Client: A tyrosine at the end of a helix marks the site on this target, an antitoxin SocA-like Panacea domain-containing protein from Pseudomonadota. My starting design is a 66-residue minibinder.

Target: MRISNLKMQEITFSPSKALESLLYLASKLQDPDIHTLLKLRYFADKAHLSRYGFLASGDKYFAMQFGPVASNTYNIIRAARGEKNDWIHPAFIEAVNGNLEISKDNHKVKALRKPNTELLSKADMECLDEAISEFGSMSFPERTAISHDAAWMTASEAAANDGVDAGHMSVTSIAKTLSNREEILELLQN

Starting binder: MKKTYTDEEIEKQLKKFVKEMEKAIKNKKSVISIMLDAKKFAQTTEQDEDQIIKYIRSLIQEVLRR

In silico complex, binder last:
Amino acid sequence: MRISNLKMQEITFSPSKALESLLYLASKLQDPDIHTLLKLRYFADKAHLSRYGFLASGDKYFAMQFGPVASNTYNIIRAARGEKNDWIHPAFIEAVNGNLEISKDNHKVKALRKPNTELLSKADMECLDEAISEFGSMSFPERTAISHDAAWMTASEAAANDGVDAGHMSVTSIAKTLSNREEILELLQN
Amino acid sequence: MKKTYTDEEIEKQLKKFVKEMEKAIKNKKSVISIMLDAKKFAQTTEQDEDQIIKYIRSLIQEVLRR
């Protein structure tokens, strides 16, 4: 049967695409901080999940004090700031530092070049633009409050009960926060 | 109800889903209803449902990449 011969590809996290998404966001915002970039990544991923059925970033989300965090994207930022990292190749960290300037004092992020939009899907850029338009000018407390959605609350309560610092936010839990959650959940179940 | 489809019939239906998805993406529309229709099609065939669904996901990812 021809279907058994079909090739399949999974959406997985890509450090190169994550870097370009950070450049994309930072280039379109005035003096953004790390919090703003990470929350906008989350909101864009929610829109992408709602419209296209999966997270554009392929990242794992954790419920942190000030909202959901795309953990692998955040680890790239932390490594670029000089925090110890055993998971990211040093040559990639050096490349990130050549393309992003990240202030330790006030957590500001500056794009040192234009993003290579050929590495970003058109759909992801549309979701990022929508997130910038809707949430990009909000204050820190406003974005934090909106990001404390039901998925964040569920993961935070589980983390507190288990005595860990941050709870994992599953795609299913994030999907439950969407206005079309019934359709998305049906699509995700076997 | 499960049905036996020829490979040509399956290929034609999958191409139809892909074209519908391409149109929806071009018009900045959701593809979720089309993906659910594709899942229902997979469930009505005697073919491997998981394989059809994974194929459809890979096609939408490919279209979105463009």

How do they fit together?

Consultant: All structures and outcomes here come from a prediction model, and real binding may differ. That tyrosine is the target's Tyr52, touched by binder Val31, Ile32 and Leu64. The binder's second helix also lies along the target's Glu183, Glu186 and Leu187, while its third meets the target's N-terminal stretch and Phe54.

Client: For the first round, is Gln51Phe+Tyr55Met+Ile60His+Leu64Met a favourable change to the binder?

Consultant: No, it is predicted to be strongly unfavourable. Leu64 rests against the target's Tyr52, Phe54 and Ala123, whereas Met64 and His60 have no lasting contact. Phe51 and Met55 both reach the target's Met8, but the binder repositions, and its Ser30 and Val31 lose their hydrogen bonds to the backbone of the target's Arg51. Losing these anchors probably matters, though no substitution can be singled out.

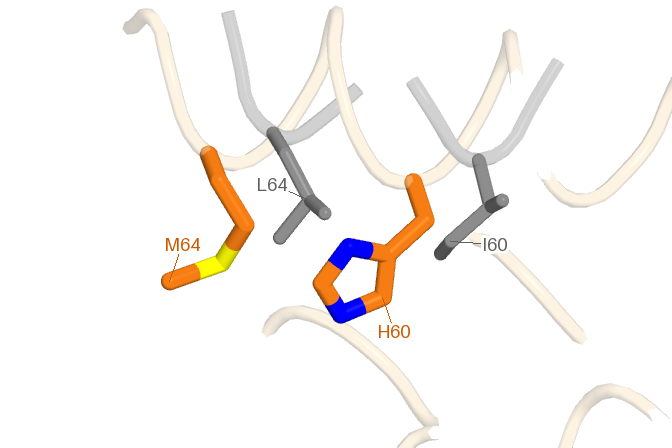
Leu64Met and Ile60His, with the old binder overlaid on the new pose, old side chains gray and new ones orange; target residues, blue in close-ups, are too distant to appear. Dashes in these pictures mark polar contacts in a single prediction; the description keeps to bonds found in a majority of the models.

Client: Would Met35Leu+Thr45Ser+Leu59Ala bind better or worse than the starting design?

Consultant: Better, by prediction, so it becomes the running best. Leu35 keeps methionine's contact with the target's Leu187, and binder Ile25 now meets the target's Tyr52. Positions 45 and 59 stay off the interface. The less flexible leucine may suit its hydrophobic partner, but the credit belongs to the set.

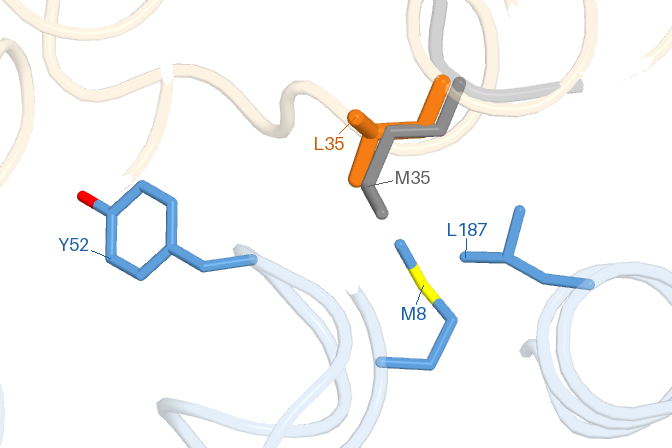
Met35Leu with the target's Met8, Tyr52 and Leu187.

Client: Describe how Leu35Ile+Asp50Asn+Arg65Glu binds compared with the running best.

Consultant: It is expected to bind more weakly. Yet Glu65 replaces a repulsion from the target's Lys17 with a salt bridge, Asn50 reaches the target's Asn190, and Ile35 still touches the target's Leu187. These contacts don't explain the loss. Perhaps isoleucine, branched near the backbone, fits the helix less comfortably.

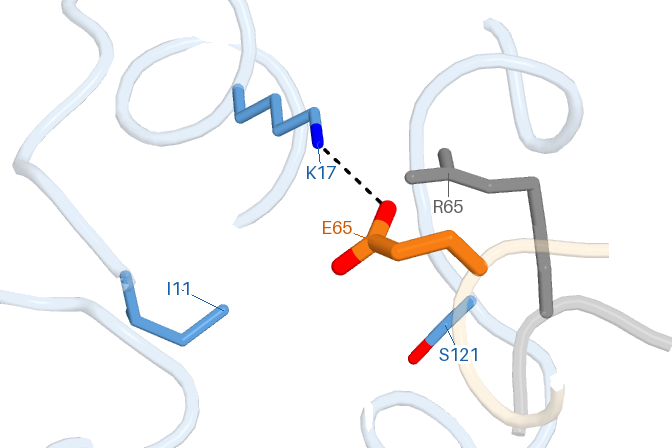
Arg65Glu with the target's Ile11, Lys17 and Ser121.

Client: Will Val63Ser let the binder engage the target more strongly?

Consultant: No, less strongly in the model. Neither side chain holds on to the target, and binder Ser58 even gains a hydrogen bond to the backbone of the target's Gln9. The cost is probably internal: valine may support the binder's own helical packing in a way that small, polar serine cannot.

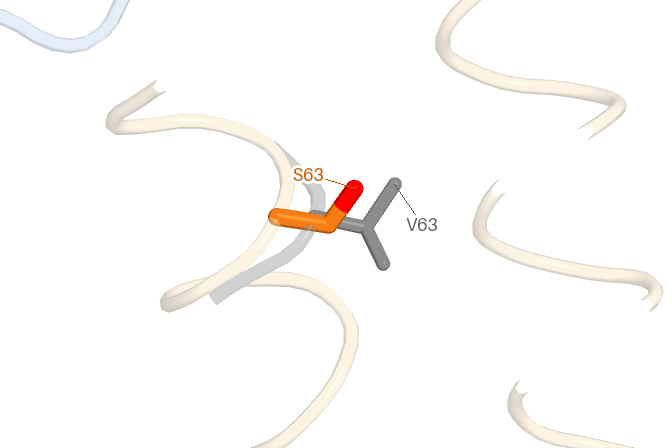
Val63Ser, with no target residue near enough to draw.

Client: Say whether Ile53Met+Ile56Met+Arg65Asn hurts or helps.

Consultant: Neither, as predicted, and the running best stands. Asn65 removes the positive charge near the target's Lys17 but only brushes that residue and the target's Ser121. Met53 grazes the target's Leu187, and position 56 remains out of contact. Relieving the repulsion brings no net benefit in this combination.

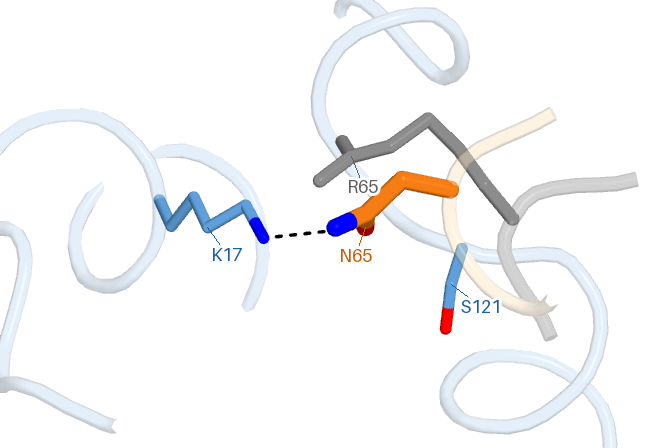
Arg65Asn with the target's Lys17 and Ser121.

Client: Will the target be bound less tightly after Ala38Phe+Lys39Arg+Arg66Tyr?

Consultant: Yes, less tightly according to the prediction. Lys39 donates hydrogen bonds to the backbone of the target's Glu186 and Gln189; Arg39 bonds to that of Glu186 and Leu187 instead and touches the target's Ile3. Phe38 and Tyr66 add little contact. The binder settles differently, with its Ser30 bonding to the target's Ser50 in place of Arg51, so the added bulk may disturb the fit.

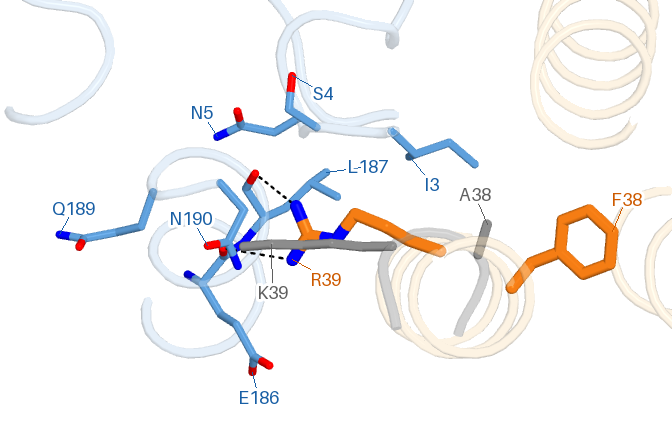
Lys39Arg and Ala38Phe with target residues including Ile3, Glu186, Leu187 and Gln189.

Client: Is Lys39Val+Ile52Ala+Ile53Thr a favourable change?

Consultant: No, the computed effect is very unfavourable. Val39 touches the target's Asn190, but its side chain cannot make lysine's hydrogen bonds. Ala52 gives up a slight contact with the target's Ile3, and Thr53 merely skims the target's Leu6. Removing two isoleucines could also loosen the binder's core, so the damage may have several sources.

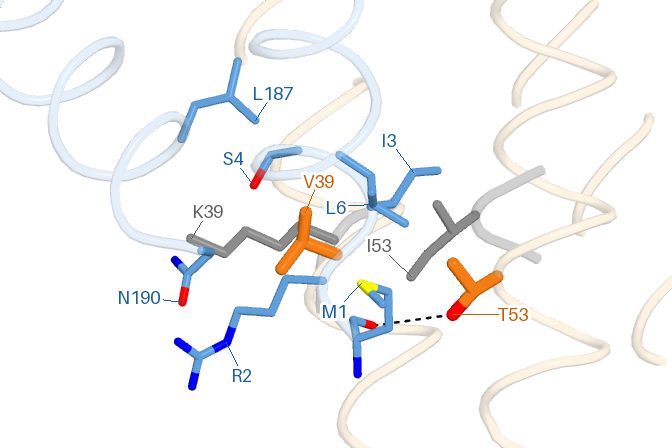
Lys39Val and Ile53Thr with target residues including Ile3, Leu6, Leu187 and Asn190.

Client: Would Gln61Ile bind better or worse than the running best?

Consultant: Better in the prediction, and it is carried forward. Gln61 has no persistent contact in the design it replaces, while Ile61 nestles against the target's Gln9, Glu10 and Ile11. Binder Ser58 gains a hydrogen bond to the backbone of the target's Gln9, and Lys39 to that of its Leu187. A compact hydrophobic side chain seems to suit the surface around the target's Ile11, and here the substitution acts alone.

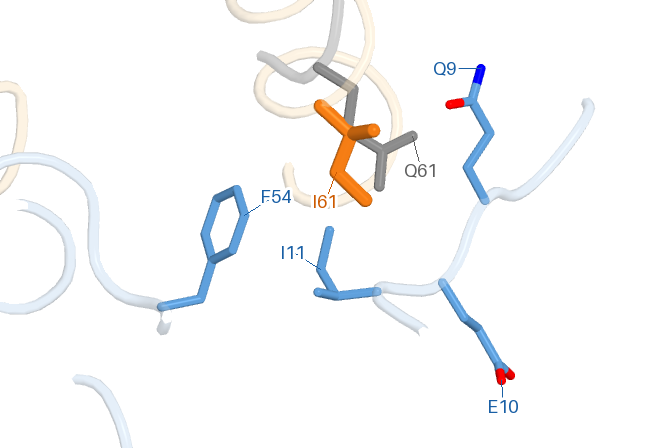
Gln61Ile with the target's Gln9, Glu10, Ile11 and Phe54.

Client: With Ile61 in place, describe how Val63Ser binds.

Consultant: More weakly than the running best, the model suggests. Position 63 still lies away from the target. Binder Ile52 and Arg57 pick up the target's Ile3 and Phe54 respectively, but Lys39 loses its bond to the target's Leu187. A loss on both backgrounds strengthens the inference that valine supports the binder's fold.

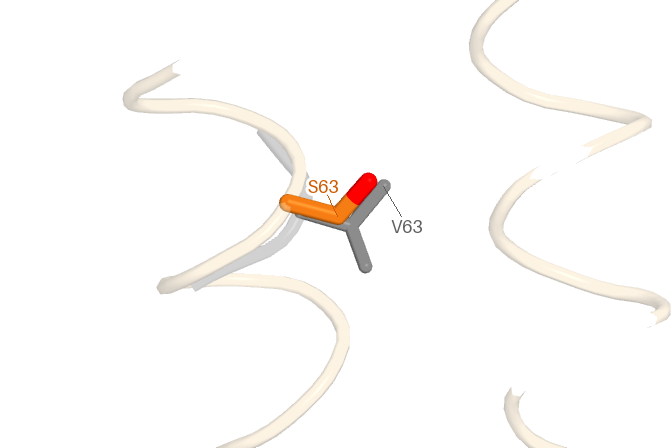
Val63Ser, without any target residue in drawing range.

Client: Will Lys19Asp make the binder engage more strongly?

Consultant: No, about as strongly by prediction, so it is not kept. Neither residue at this first-helix position makes lasting contact with the target, which probably explains why reversing the charge matters so little.

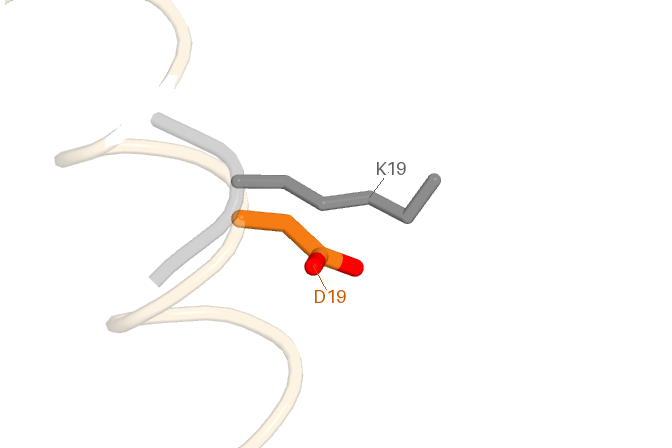
Lys19Asp, with no target residue close enough to show.

Client: Does Gln51Leu+Tyr55Gln+Val63Ser hurt or help?

Consultant: It is predicted to hurt. Position 51 trades the target's Ile3 for a glancing touch on its Met8, and position 55 moves from the target's Leu6 to Met8. Binder Glu8 gains a salt bridge with the target's Arg2, while Ile60 loses the target's Phe54. Val63Ser is unfavourable alone, so this round says little about its companions.

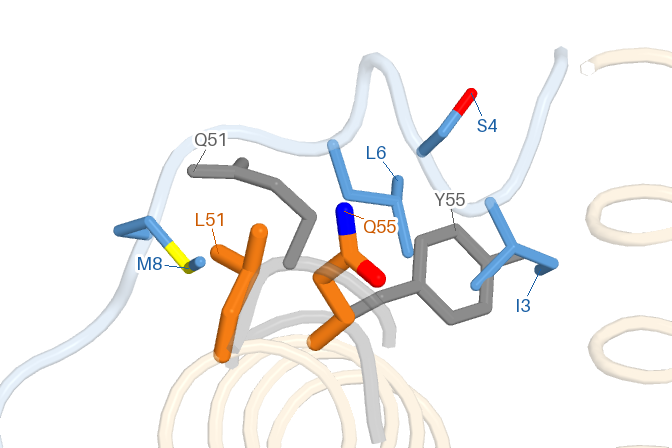
Tyr55Gln and Gln51Leu with the target's Ile3, Ser4, Leu6 and Met8.

Client: Will the target be held less tightly after Lys28Asn+Leu36Gln+Arg65Lys?

Consultant: Yes, less tightly as modelled. Leu36 spans the target's Glu183, Glu186 and Leu187; Gln36 retains only Glu183, and nearby binder Lys39 loses hydrogen bonds. Asn28 keeps the contact with the target's Glu126, and Lys65 just grazes the target's Gln9. Position 36 is a plausible culprit, since leucine can cover the hydrocarbon parts of glutamates as well as another leucine.

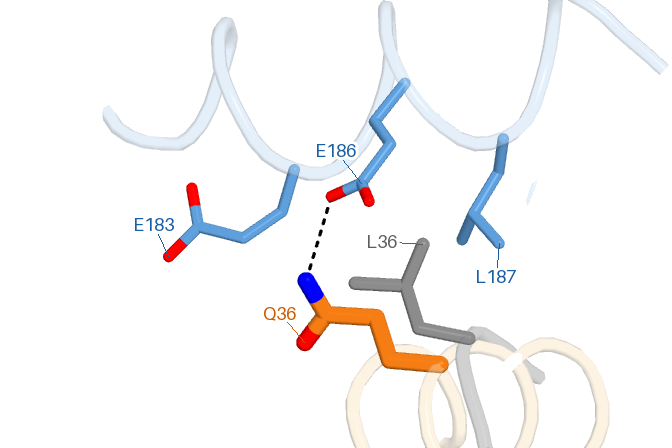
Leu36Gln with the target's Glu183, Glu186 and Leu187.

Client: Is Ile32Tyr+Lys39Leu+Ser58Glu+Glu62Tyr favourable?

Consultant: No, it is computed to be highly unfavourable. The model cannot place the binder reliably, so only the old contacts are informative. Ile32 fits among the target's Ser50, Arg51, Tyr52, Glu183 and Ile184, where tyrosine may be too large. Leu39 cannot supply lysine's hydrogen bonds, and Glu58 replaces a small serine bonded to the target's Gln9. Glu62 has little contact to lose.

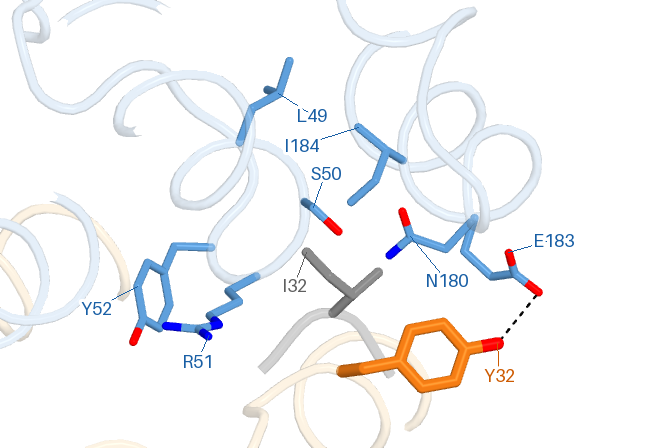
Ile32Tyr with target residues including Arg51, Tyr52, Glu183 and Ile184.

Client: Would Asp7Tyr+Ser30Gln+Leu36Phe+Gln47Met bind better or worse?

Consultant: Far worse, by prediction, with no trustworthy arrangement of the complex. Ser30's bond to the backbone of the target's Arg51 may need a short side chain, and phenylalanine may crowd the place Leu36 fills beside the target's Leu187. Asp7 touches the target's Met1 and Gln47 skims it. The four effects cannot be separated.

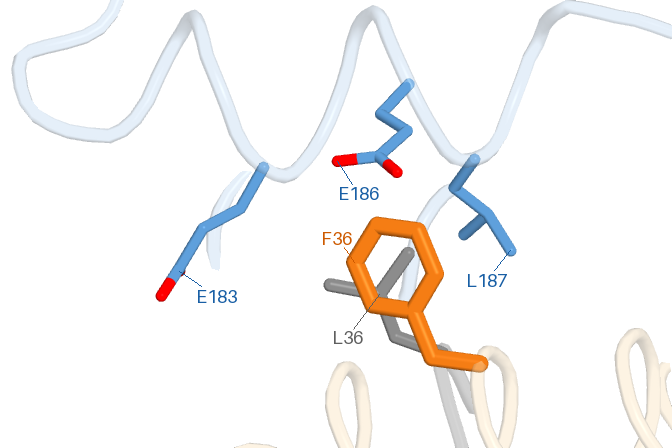
Leu36Phe with the target's Glu183, Glu186 and Leu187.

Client: Describe how Asp7Gln+Ile10Leu+Asp50Lys+Gln51Leu binds.

Consultant: It is expected to bind much as the running best does, and is not adopted. Leu10 and Leu51 preserve their predecessors' contacts with the target's Ile3, and position 50 stays clear. Gln7 lets go of the target's Met1, while binder Glu11 gains that residue and the target's Arg2. Contacts along this end of the target appear interchangeable.

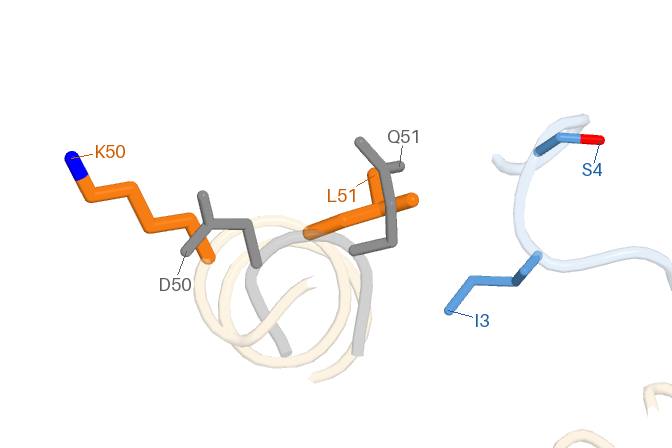
Gln51Leu and Asp50Lys with the target's Ile3 and Ser4.

Client: Will Lys12Asp+Lys15Asn+Lys28Gly+Tyr55Gln give stronger engagement?

Consultant: Yes, stronger in the model, making this the running best. Unlike Lys15, Asn15 touches the target's Ile3 and hydrogen bonds to its backbone. Gln55 meets the target's Met8 rather than Leu6, which binder Ser58 now covers. Binder Val18 and Glu22 engage the target's Met1. Gly28 gives up the target's Glu126, and position 12 remains uninvolved. The target's N-terminal stretch seems better accommodated, although Gln55 also appeared in a losing set and no substitution is isolated.

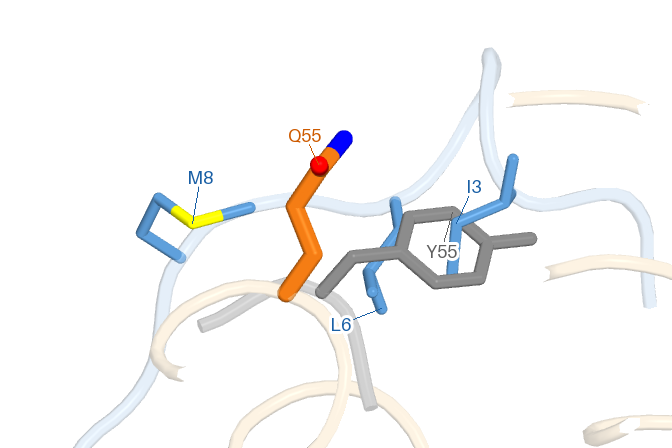
Tyr55Gln with the target's Ile3, Leu6 and Met8.

Client: Say whether Ile61Tyr hurts or helps.

Consultant: It hurts, according to the prediction. Tyr61 touches the same target residues as Ile61, namely Gln9, Glu10, Ile11 and Phe54, and binder Gln55 adds the target's Ile3. The contacts alone don't explain the loss; the larger ring with its polar hydroxyl may simply fit less well.

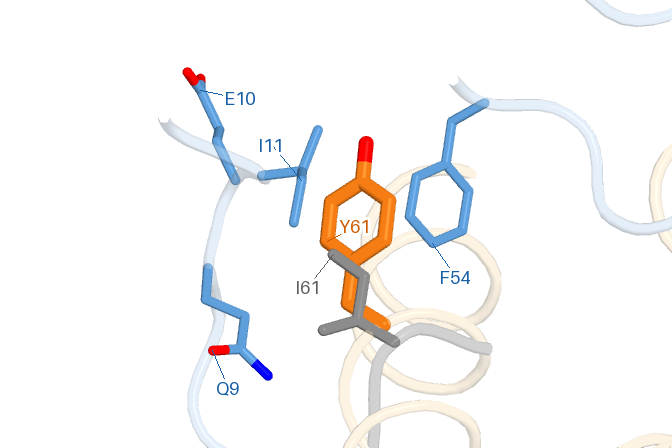
Ile61Tyr with the target's Gln9, Glu10, Ile11 and Phe54.

Client: Which design comes out best overall?

Consultant: The one that accumulates Met35Leu+Thr45Ser+Leu59Ala, Gln61Ile and Lys12Asp+Lys15Asn+Lys28Gly+Tyr55Gln. It is predicted to bind far better than the start, with a confidently modelled interface.

Final binder: MKKTYTDEEIEDQLNKFVKEMEKAIKNGKSVISILLDAKKFAQTSEQDEDQIIKQIRSAIIEVLRR

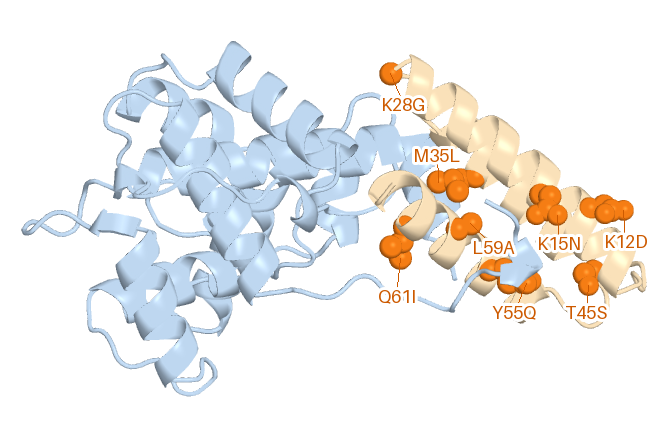
The final complex, with the target pale blue, the binder pale orange and side chains that differ from the start as orange spheres.

Client: What does this target want from a binder?

Consultant: The predictions favour medium-sized aliphatic side chains backed by hydrogen bonds to the target's backbone. Binder Ile32 fits beside the target's Tyr52 and Ile184, Leu35 and Leu36 cover its Leu187, and Ile60, Ile61 and Leu64 gather at its Phe54. The clearest case is position 61, where isoleucine outperforms both glutamine and tyrosine.

For hydrogen bonds, they favour binder Ser30 and Val31 at the target's Arg51, Lys39 at its Glu186 and Gln189, and Ser58 at its Gln9. Binder Asn15 and Glu22 secure the target's N-terminus, though that region accepts several arrangements.

They disfavour serine in place of binder Val63, even though it lies off the interface. With less certainty, because the substitutions come in groups, they argue against aromatics at binder positions 32 and 36, glutamine at 36, and replacing Lys39 or Leu64. Removing the charge conflict with the target's Lys17 brings no predicted gain in the combinations tried.